Mutations in a nanobody designed against a Clostridium HNH endonuclease

The target is an HNH endonuclease from Clostridium.

Target sequence: MSEKYCNECGTSYGVELHHIMSRKQLKPLEDCKHNHVNLCYNHHRDHKTGIHHNRKLYLKYRLIFQNYLEMHLLKDYLTREEIKAVLEIKDKPLDRLLKSITMHKGKYAREDVIIKCMADKKVTEDEILELEL

Starting nanobody, numbered sequentially rather than by an antibody scheme: QVQLVESGGGSVQAGGSLRLSCAASGSNFRILVMGWYRQAPGKQRELVAAIREGGSTDYADFVKGRFTISRDNAKNTVYLQMNSLKPEDTAVYYCKAHILTGLLLGLLKDYWGQGTQVTVSS

In silico complex, binder last:
Amino acid sequence: MSEKYCNECGTSYGVELHHIMSRKQLKPLEDCKHNHVNLCYNHHRDHKTGIHHNRKLYLKYRLIFQNYLEMHLLKDYLTREEIKAVLEIKDKPLDRLLKSITMHKGKYAREDVIIKCMADKKVTEDEILELEL
Amino acid sequence: QVQLVESGGGSVQAGGSLRLSCAASGSNFRILVMGWYRQAPGKQRELVAAIREGGSTDYADFVKGRFTISRDNAKNTVYLQMNSLKPEDTAVYYCKAHILTGLLLGLLKDYWGQGTQVTVSS
Repeated sequence: MSEKYCNECGTSYGVELHHIMSRKQLKPLEDCKHNHVNLCYNHHRDHKTGIHHNRKLYLKYRLIFQNYLEMHLLKDYLTREEIKAVLEIKDKPLDRLLKSITMHKGKYAREDVIIKCMADKKVTEDEILELEL
Repeated sequence: QVQLVESGGGSVQAGGSLRLSCAASGSNFRILVMGWYRQAPGKQRELVAAIREGGSTDYADFVKGRFTISRDNAKNTVYLQMNSLKPEDTAVYYCKAHILTGLLLGLLKDYWGQGTQVTVSS
């Protein structure tokens, strides 16, 4: 059984699961483990330093998830099963995720899948520059 | 600025072997994924093989067992060992990399090589 540690500071105290793409933004990825991060109170809920109130921390984790997708969705067009293998979610959430994506000869365009997984908005170059300030 | 340079293409008889190389050069970058795509005349570009920073690999179904991708992180170079080549493997092979750039290596960009011709005669 693995202990849970805050991904930002390594403490084991007060650690909760945070959904990078929230259940309100994108319910189908609720059980996607690549959409999860463990954060302590200080980095999760605190009114100054928590991810809900800290734009740099918010953008950091959105970018981590986006980079995961970019690294693992490598074909220009992907089958449903290839997408499932990358996201590691069950069939019904997957079908809901893919429902609005146009198919080309039974496959999904890579970029459309990534944008959908990012709740229709990828992290922009300006936002990445904001992180680097 | 990052550039990808492919080498190792050429002509071989069916059943032969080739080894492709792709070297990334530049400053202040980190490679997350490198791999090979191919495009034959009149066909769509398709993934051949890719290798991630941590060593995990993906292979297209049509090339598994015949091709092996490997990576030398110290040289920022990826290799595609292509054995048991078939005429159907004739194509231009492009190296592609997903590379983090920018001041703090936060900007992910795709880079493509110029391509190298592989021709397999029957």

All structures and changes in binding are computed predictions, and none has been confirmed by measurement.

1. Arg52Asn, in the binder's CDR2 loop, is likely a setback for predicted binding. Arginine lies against target Met71 and His72, hydrogen bonding to the Met71 backbone and to His72. The shorter asparagine keeps only the Met71 contacts, and binder Arg45 loses its salt bridge to target Asp76. Reaching His72 appears to matter, and the starting sequence remains the working design.

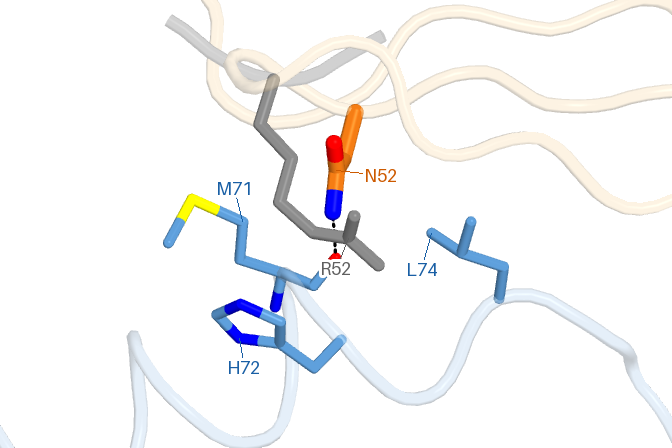
Arg52Asn beside target Met71, His72 and Leu74, with the old side chain in gray, the new one in orange and target residues in blue. Dashes in these pictures mark polar contacts in a single prediction; only those that persist from model to model count as bonds in the text.

2. The expected effect on affinity of Arg52Gln with Leu107Lys, in CDR3, is strongly detrimental. The pair removes the arginine that engages target Met71 and His72 and puts a charge where leucine rests on target Glu125 and Ile128. The variant cannot be placed reliably on the target, so its contacts are unknown and neither mutation can be singled out.

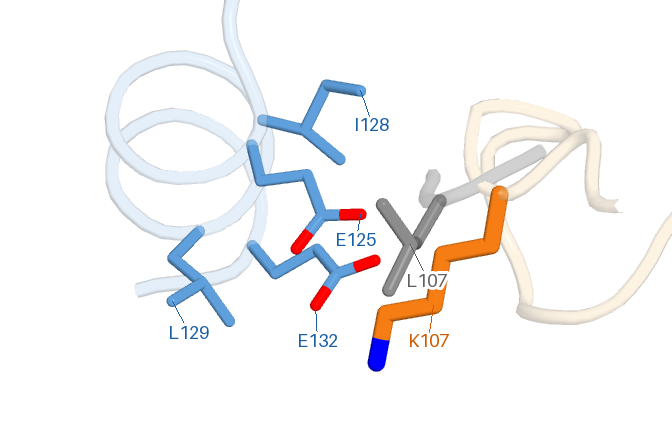
Leu107Lys with target Glu125, Ile128, Leu129 and Glu132.

3. For His98Arg with Gly106Leu, both in CDR3, the prediction is better binding. His98 only grazes the target, whereas arginine forms a salt bridge and a hydrogen bond to the backbone at target Glu70, despite the nearby positive charge of target Arg110. Gly106 offers a backbone hydrogen bond to target Glu132; leucine makes one to target Asn67 instead and covers Leu63 and Ile64 on the same helix. Charge pairing, hydrophobic burial or both may be responsible, and both mutations enter the working design.

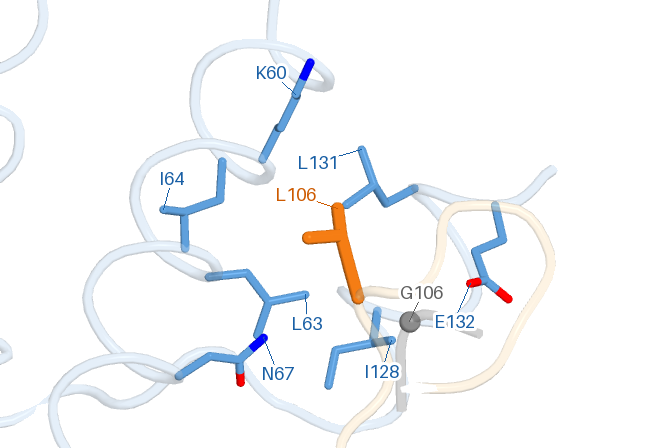
Gly106Leu among target residues including Leu63, Ile64, Asn67 and Glu132.

4. Asn28Asp, in CDR1, is likely a wash for modelled binding. Neither side chain keeps a contact with the target, so the added negative charge presumably has little to attract or repel. The working design retains Asn28.

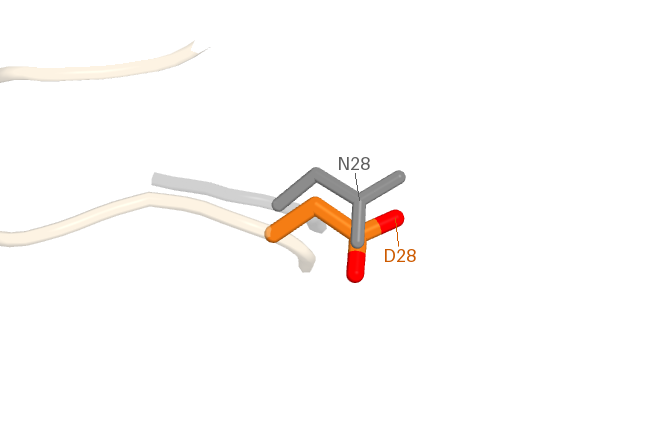
Asn28Asp, with no target residue near enough to be drawn.

5. The predicted effect of Gly102Asn, in CDR3, is detrimental. Glycine scarcely meets target Glu132, while asparagine lies against it and forms a hydrogen bond. However, binder Leu103 loses its backbone hydrogen bond to the same glutamate. The new bond may be a poor exchange for the old one, and glycine stays.

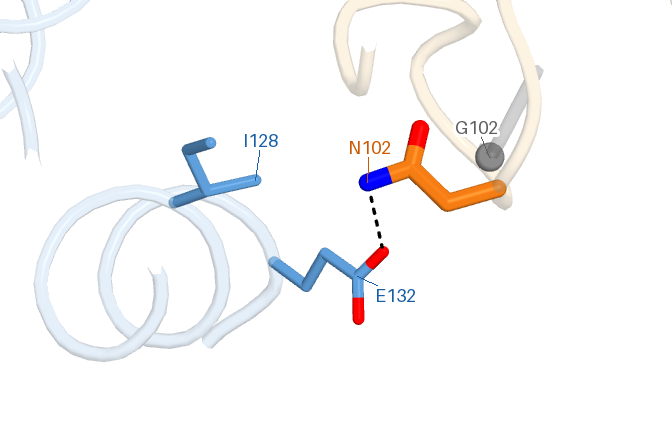
Gly102Asn with target Ile128 and Glu132.

6. For Leu100His, in CDR3, the computed result is worse. Both residues only brush target Asn67, and the one contact lost is between binder Arg52 and target Met71. These contacts do not readily explain the decline, and leucine stays.

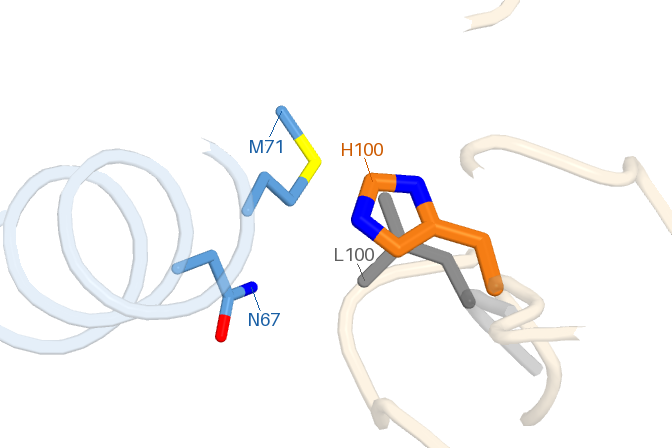
Leu100His near target Asn67 and Met71.

7. Leu103Ile, in CDR3, is predicted to be a wash. Either residue bonds to target Glu132 through its backbone, an interaction that need not depend on side-chain branching. Binder Arg52 gains a hydrogen bond to target His72 without evident benefit, and the mutation is not kept.

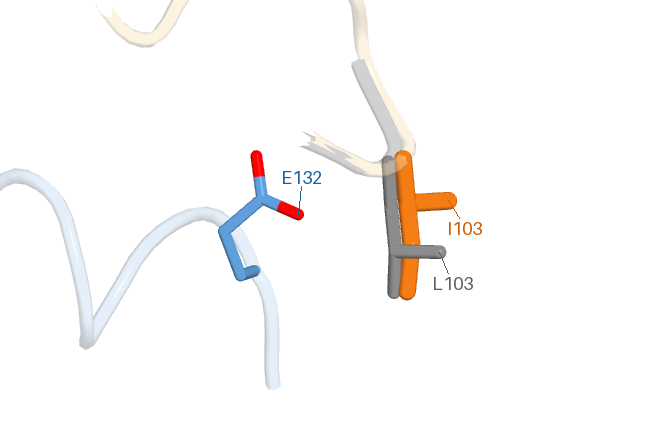
Leu103Ile beside target Glu132.

8. The expected effect on affinity of Leu32Met, in CDR1, is beneficial. Both side chains rest on target Met71, which now also meets binder Leu108. The longer, more flexible methionine may let this hydrophobic cluster fit more closely. That reading is tentative, because binder Arg52 and Leu107 lose packing against target Met71 and Ile128, respectively, and binder Arg98 loses its salt bridge. Met32 joins the working design.

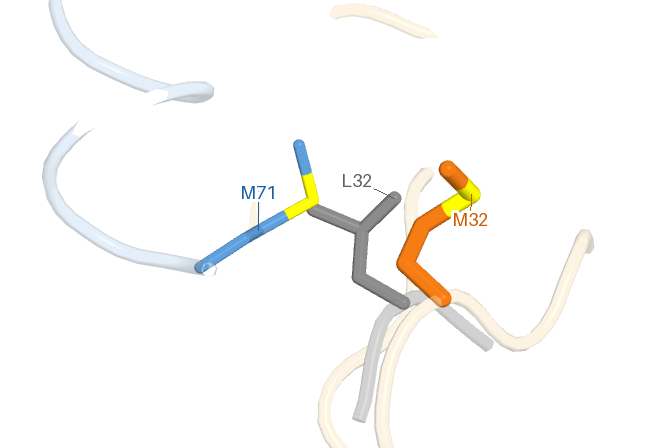
Leu32Met beside target Met71.

9. For Arg52Tyr, the prediction is much worse binding. The aromatic ring still lies against target His72 but does not reproduce arginine's hydrogen bonds to the backbone of target Met71 and His72. Binder Tyr59 also loses its bond to target Lys75, and binder Asp61 its salt bridges to target Lys75 and Lys107. Packing alone seems insufficient here, so arginine stays.

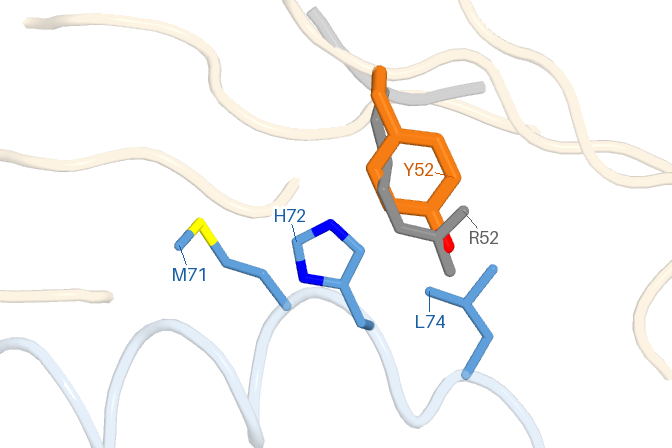
Arg52Tyr with target Met71, His72 and Leu74.

10. Ile31Ser, in CDR1, is likely an improvement in predicted binding. Isoleucine has no lasting contact and serine only skims target Met71, but binder Glu53 now settles against target His72. The benefit may be indirect, with a small polar residue allowing the neighboring loop to sit better. Ser31 is carried forward.

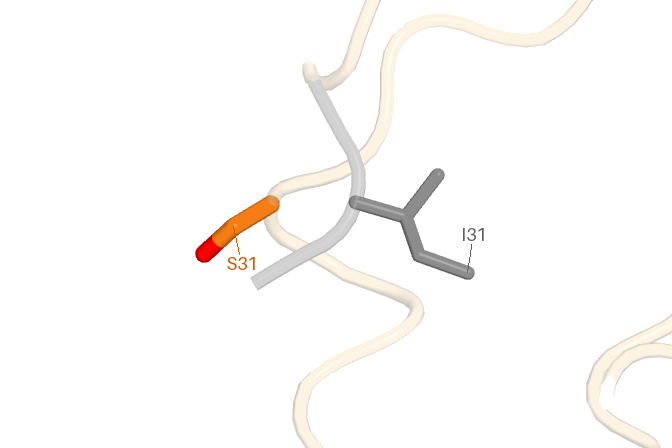
Ile31Ser, with the old binder laid onto the new pose and no target residue close enough to be drawn.

11. The computed effect of Ile99Pro, in CDR3, is strongly detrimental. Isoleucine has only a marginal contact with target Met71, yet the variant yields no dependable bound arrangement. Proline restricts the backbone and removes an amide hydrogen, which may distort the base of the loop. Isoleucine is retained.

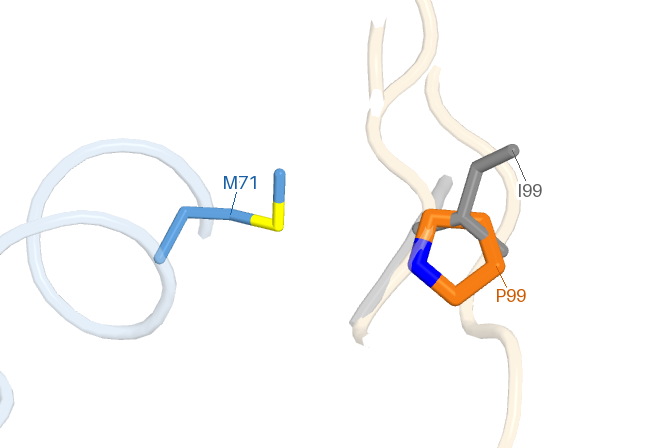
Ile99Pro near target Met71, with the variant laid onto the earlier design's pose.

12. For Lys109Arg, in CDR3, the prediction is no real difference. The mutation preserves the positive charge at a position where neither residue steadily engages the target. The working design keeps lysine.

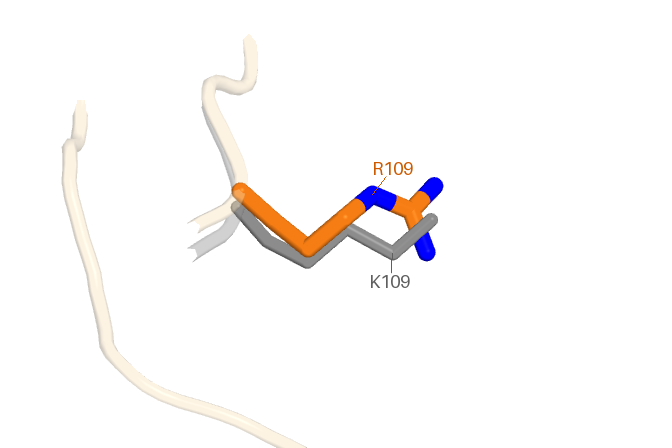
Lys109Arg, with no target residue within drawing distance.

13. Leu106Asp is likely a major setback for modelled binding. Leucine covers target Ile64 and bonds through its backbone to target Asn67, while aspartate holds neither contact. The binder shifts: its Arg98 and Ile99 bond to target Asn67, but its Glu53 and Tyr59 release target His72 and Lys75. The cost of burying a carboxylate against a hydrophobic patch probably drives the shift, and leucine stays.

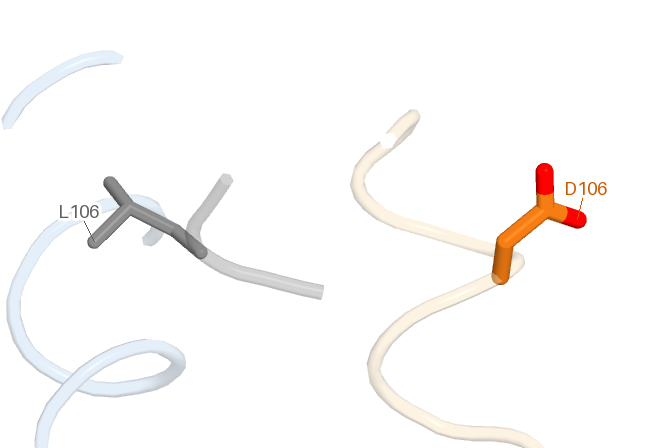
Leu106Asp, with the old binder laid onto the new pose and no target residue near enough to be shown.

14. The expected effect on affinity of Arg98Tyr with Leu100Gln is detrimental. Tyrosine lies against target Glu70 and Met71 but lacks arginine's hydrogen bond to the Glu70 backbone, and residue 100 moves from target Asn67 to Met71. Removing the positive charge near target Arg110 apparently does not compensate. The two effects cannot be separated, and neither mutation is kept.

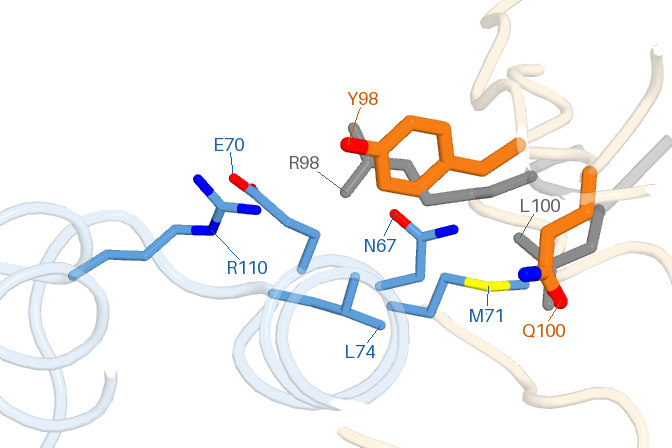
Arg98Tyr and Leu100Gln with target Asn67, Glu70, Met71, Leu74 and Arg110.

15. For Tyr59Arg, in CDR2, the computed result is about the same. Both residues hydrogen bond to target Lys75 through their backbone, which suggests that the side chain contributes little. Tyrosine is retained.

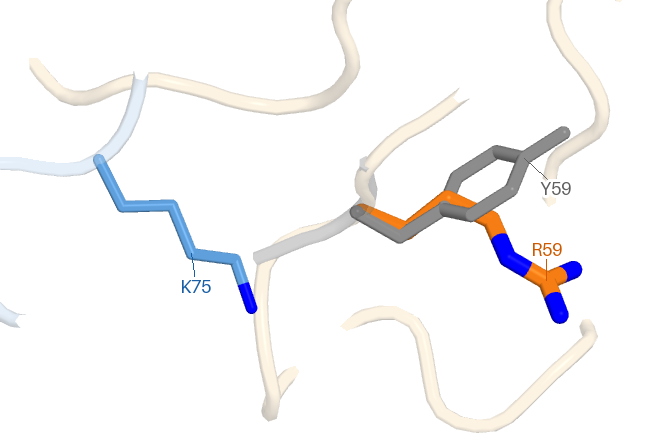
Tyr59Arg beside target Lys75.

16. Tyr59Gly is predicted to be a wash. The backbone bond to target Lys75 survives even without a side chain, supporting the view that this position acts through its main chain. The working design is unchanged.

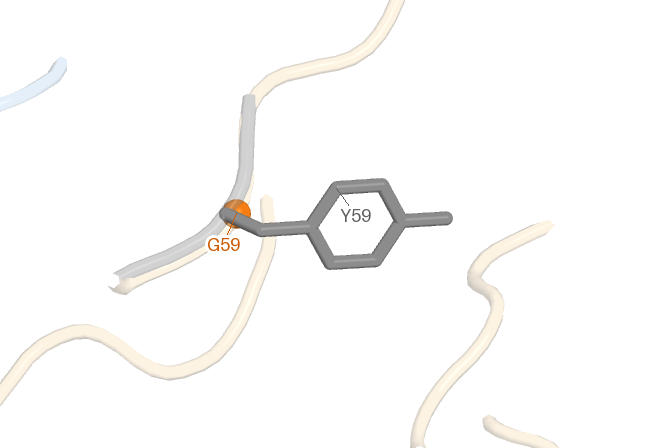
Tyr59Gly, with no target residue close enough to appear.

17. The predicted effect on affinity of Tyr59Glu with Leu100Phe is strongly detrimental. Glutamate keeps the backbone bond to target Lys75, and phenylalanine reaches target Met71 as well as Asn67. However, binder Glu53 and Leu107 lose their packing against target His72 and Glu132, respectively. The larger ring may crowd the interface, or the new charge may be unfavorable; neither is tested alone, and neither is kept.

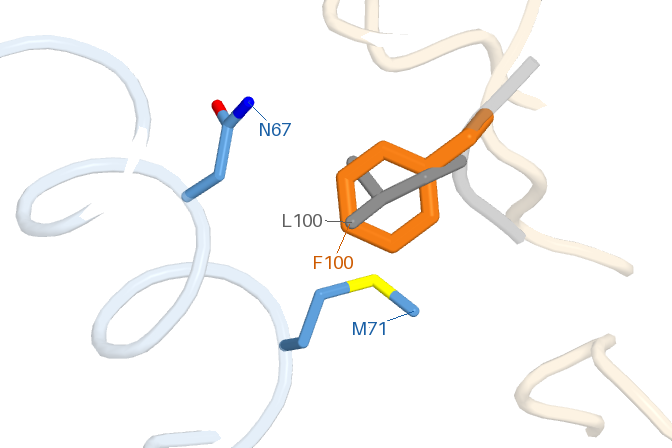
Leu100Phe with target Asn67 and Met71.

18. For Arg52His with Asp58Glu, both in CDR2, the prediction is worse binding. Histidine preserves packing against target His72 and Leu74 but drops the hydrogen bond to the His72 backbone, and binder Glu53 loses its hold on that residue too. Glu58 meets target Leu74 and avoids the aspartate's close approach to the like-charged target Glu82. The losses at His72 may outweigh this relief, although the mutations are not separated. Neither is adopted.

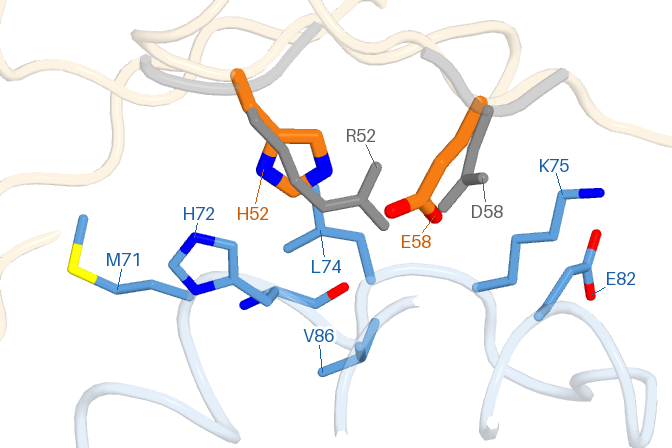
Arg52His and Asp58Glu among target residues including His72, Leu74 and Glu82.

The best design overall is variant 10, which carries Ile31Ser, Leu32Met, His98Arg and Gly106Leu and is predicted to bind far better than the starting nanobody. Its interface is modelled with confidence.

Final sequence: QVQLVESGGGSVQAGGSLRLSCAASGSNFRSMVMGWYRQAPGKQRELVAAIREGGSTDYADFVKGRFTISRDNAKNTVYLQMNSLKPEDTAVYYCKARILTGLLLLLLKDYWGQGTQVTVSS

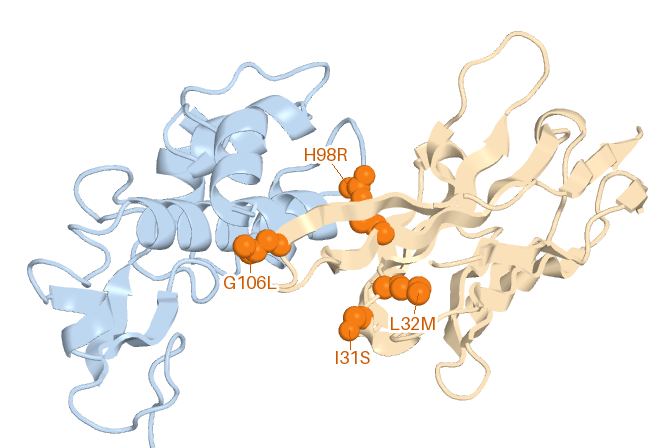
The final complex, with the target in pale blue, the binder in pale orange and the side chains that differ from the start as orange spheres.

Against this target, the predictions favor a binder that covers the helix from Ile64 to His72 and the following loop with nonpolar side chains. Binder Leu106 lies on target Ile64, Leu100 on target Asn67, and Leu108 on target Glu70 and Met71. Binder Val33 spans target Met71 and Leu74, while Ala50 and Leu47 of the binder extend this cover over target Leu74 and Lys75. In CDR1, methionine is preferred to leucine at 32 and serine to isoleucine at 31, possibly for indirect reasons.

The favored polar anchors are arginines at binder positions 52 and 98, which donate hydrogen bonds to the target backbone at His72 and Glu70, although Arg98 is only assessed alongside other mutations. Binder Glu53 bonds to target His72, and binder Asp61 pairs with target Lys107. Binder positions 28, 59, 103 and 109 tolerate the single mutations tried, probably because they engage the target through the backbone or not at all. The predictions argue against replacing the binder's Arg52, and against aspartate at 106, proline at 99, asparagine at 102 and histidine at 100. Glutamine and phenylalanine at 100 also fare poorly, though each is seen only as part of a pair.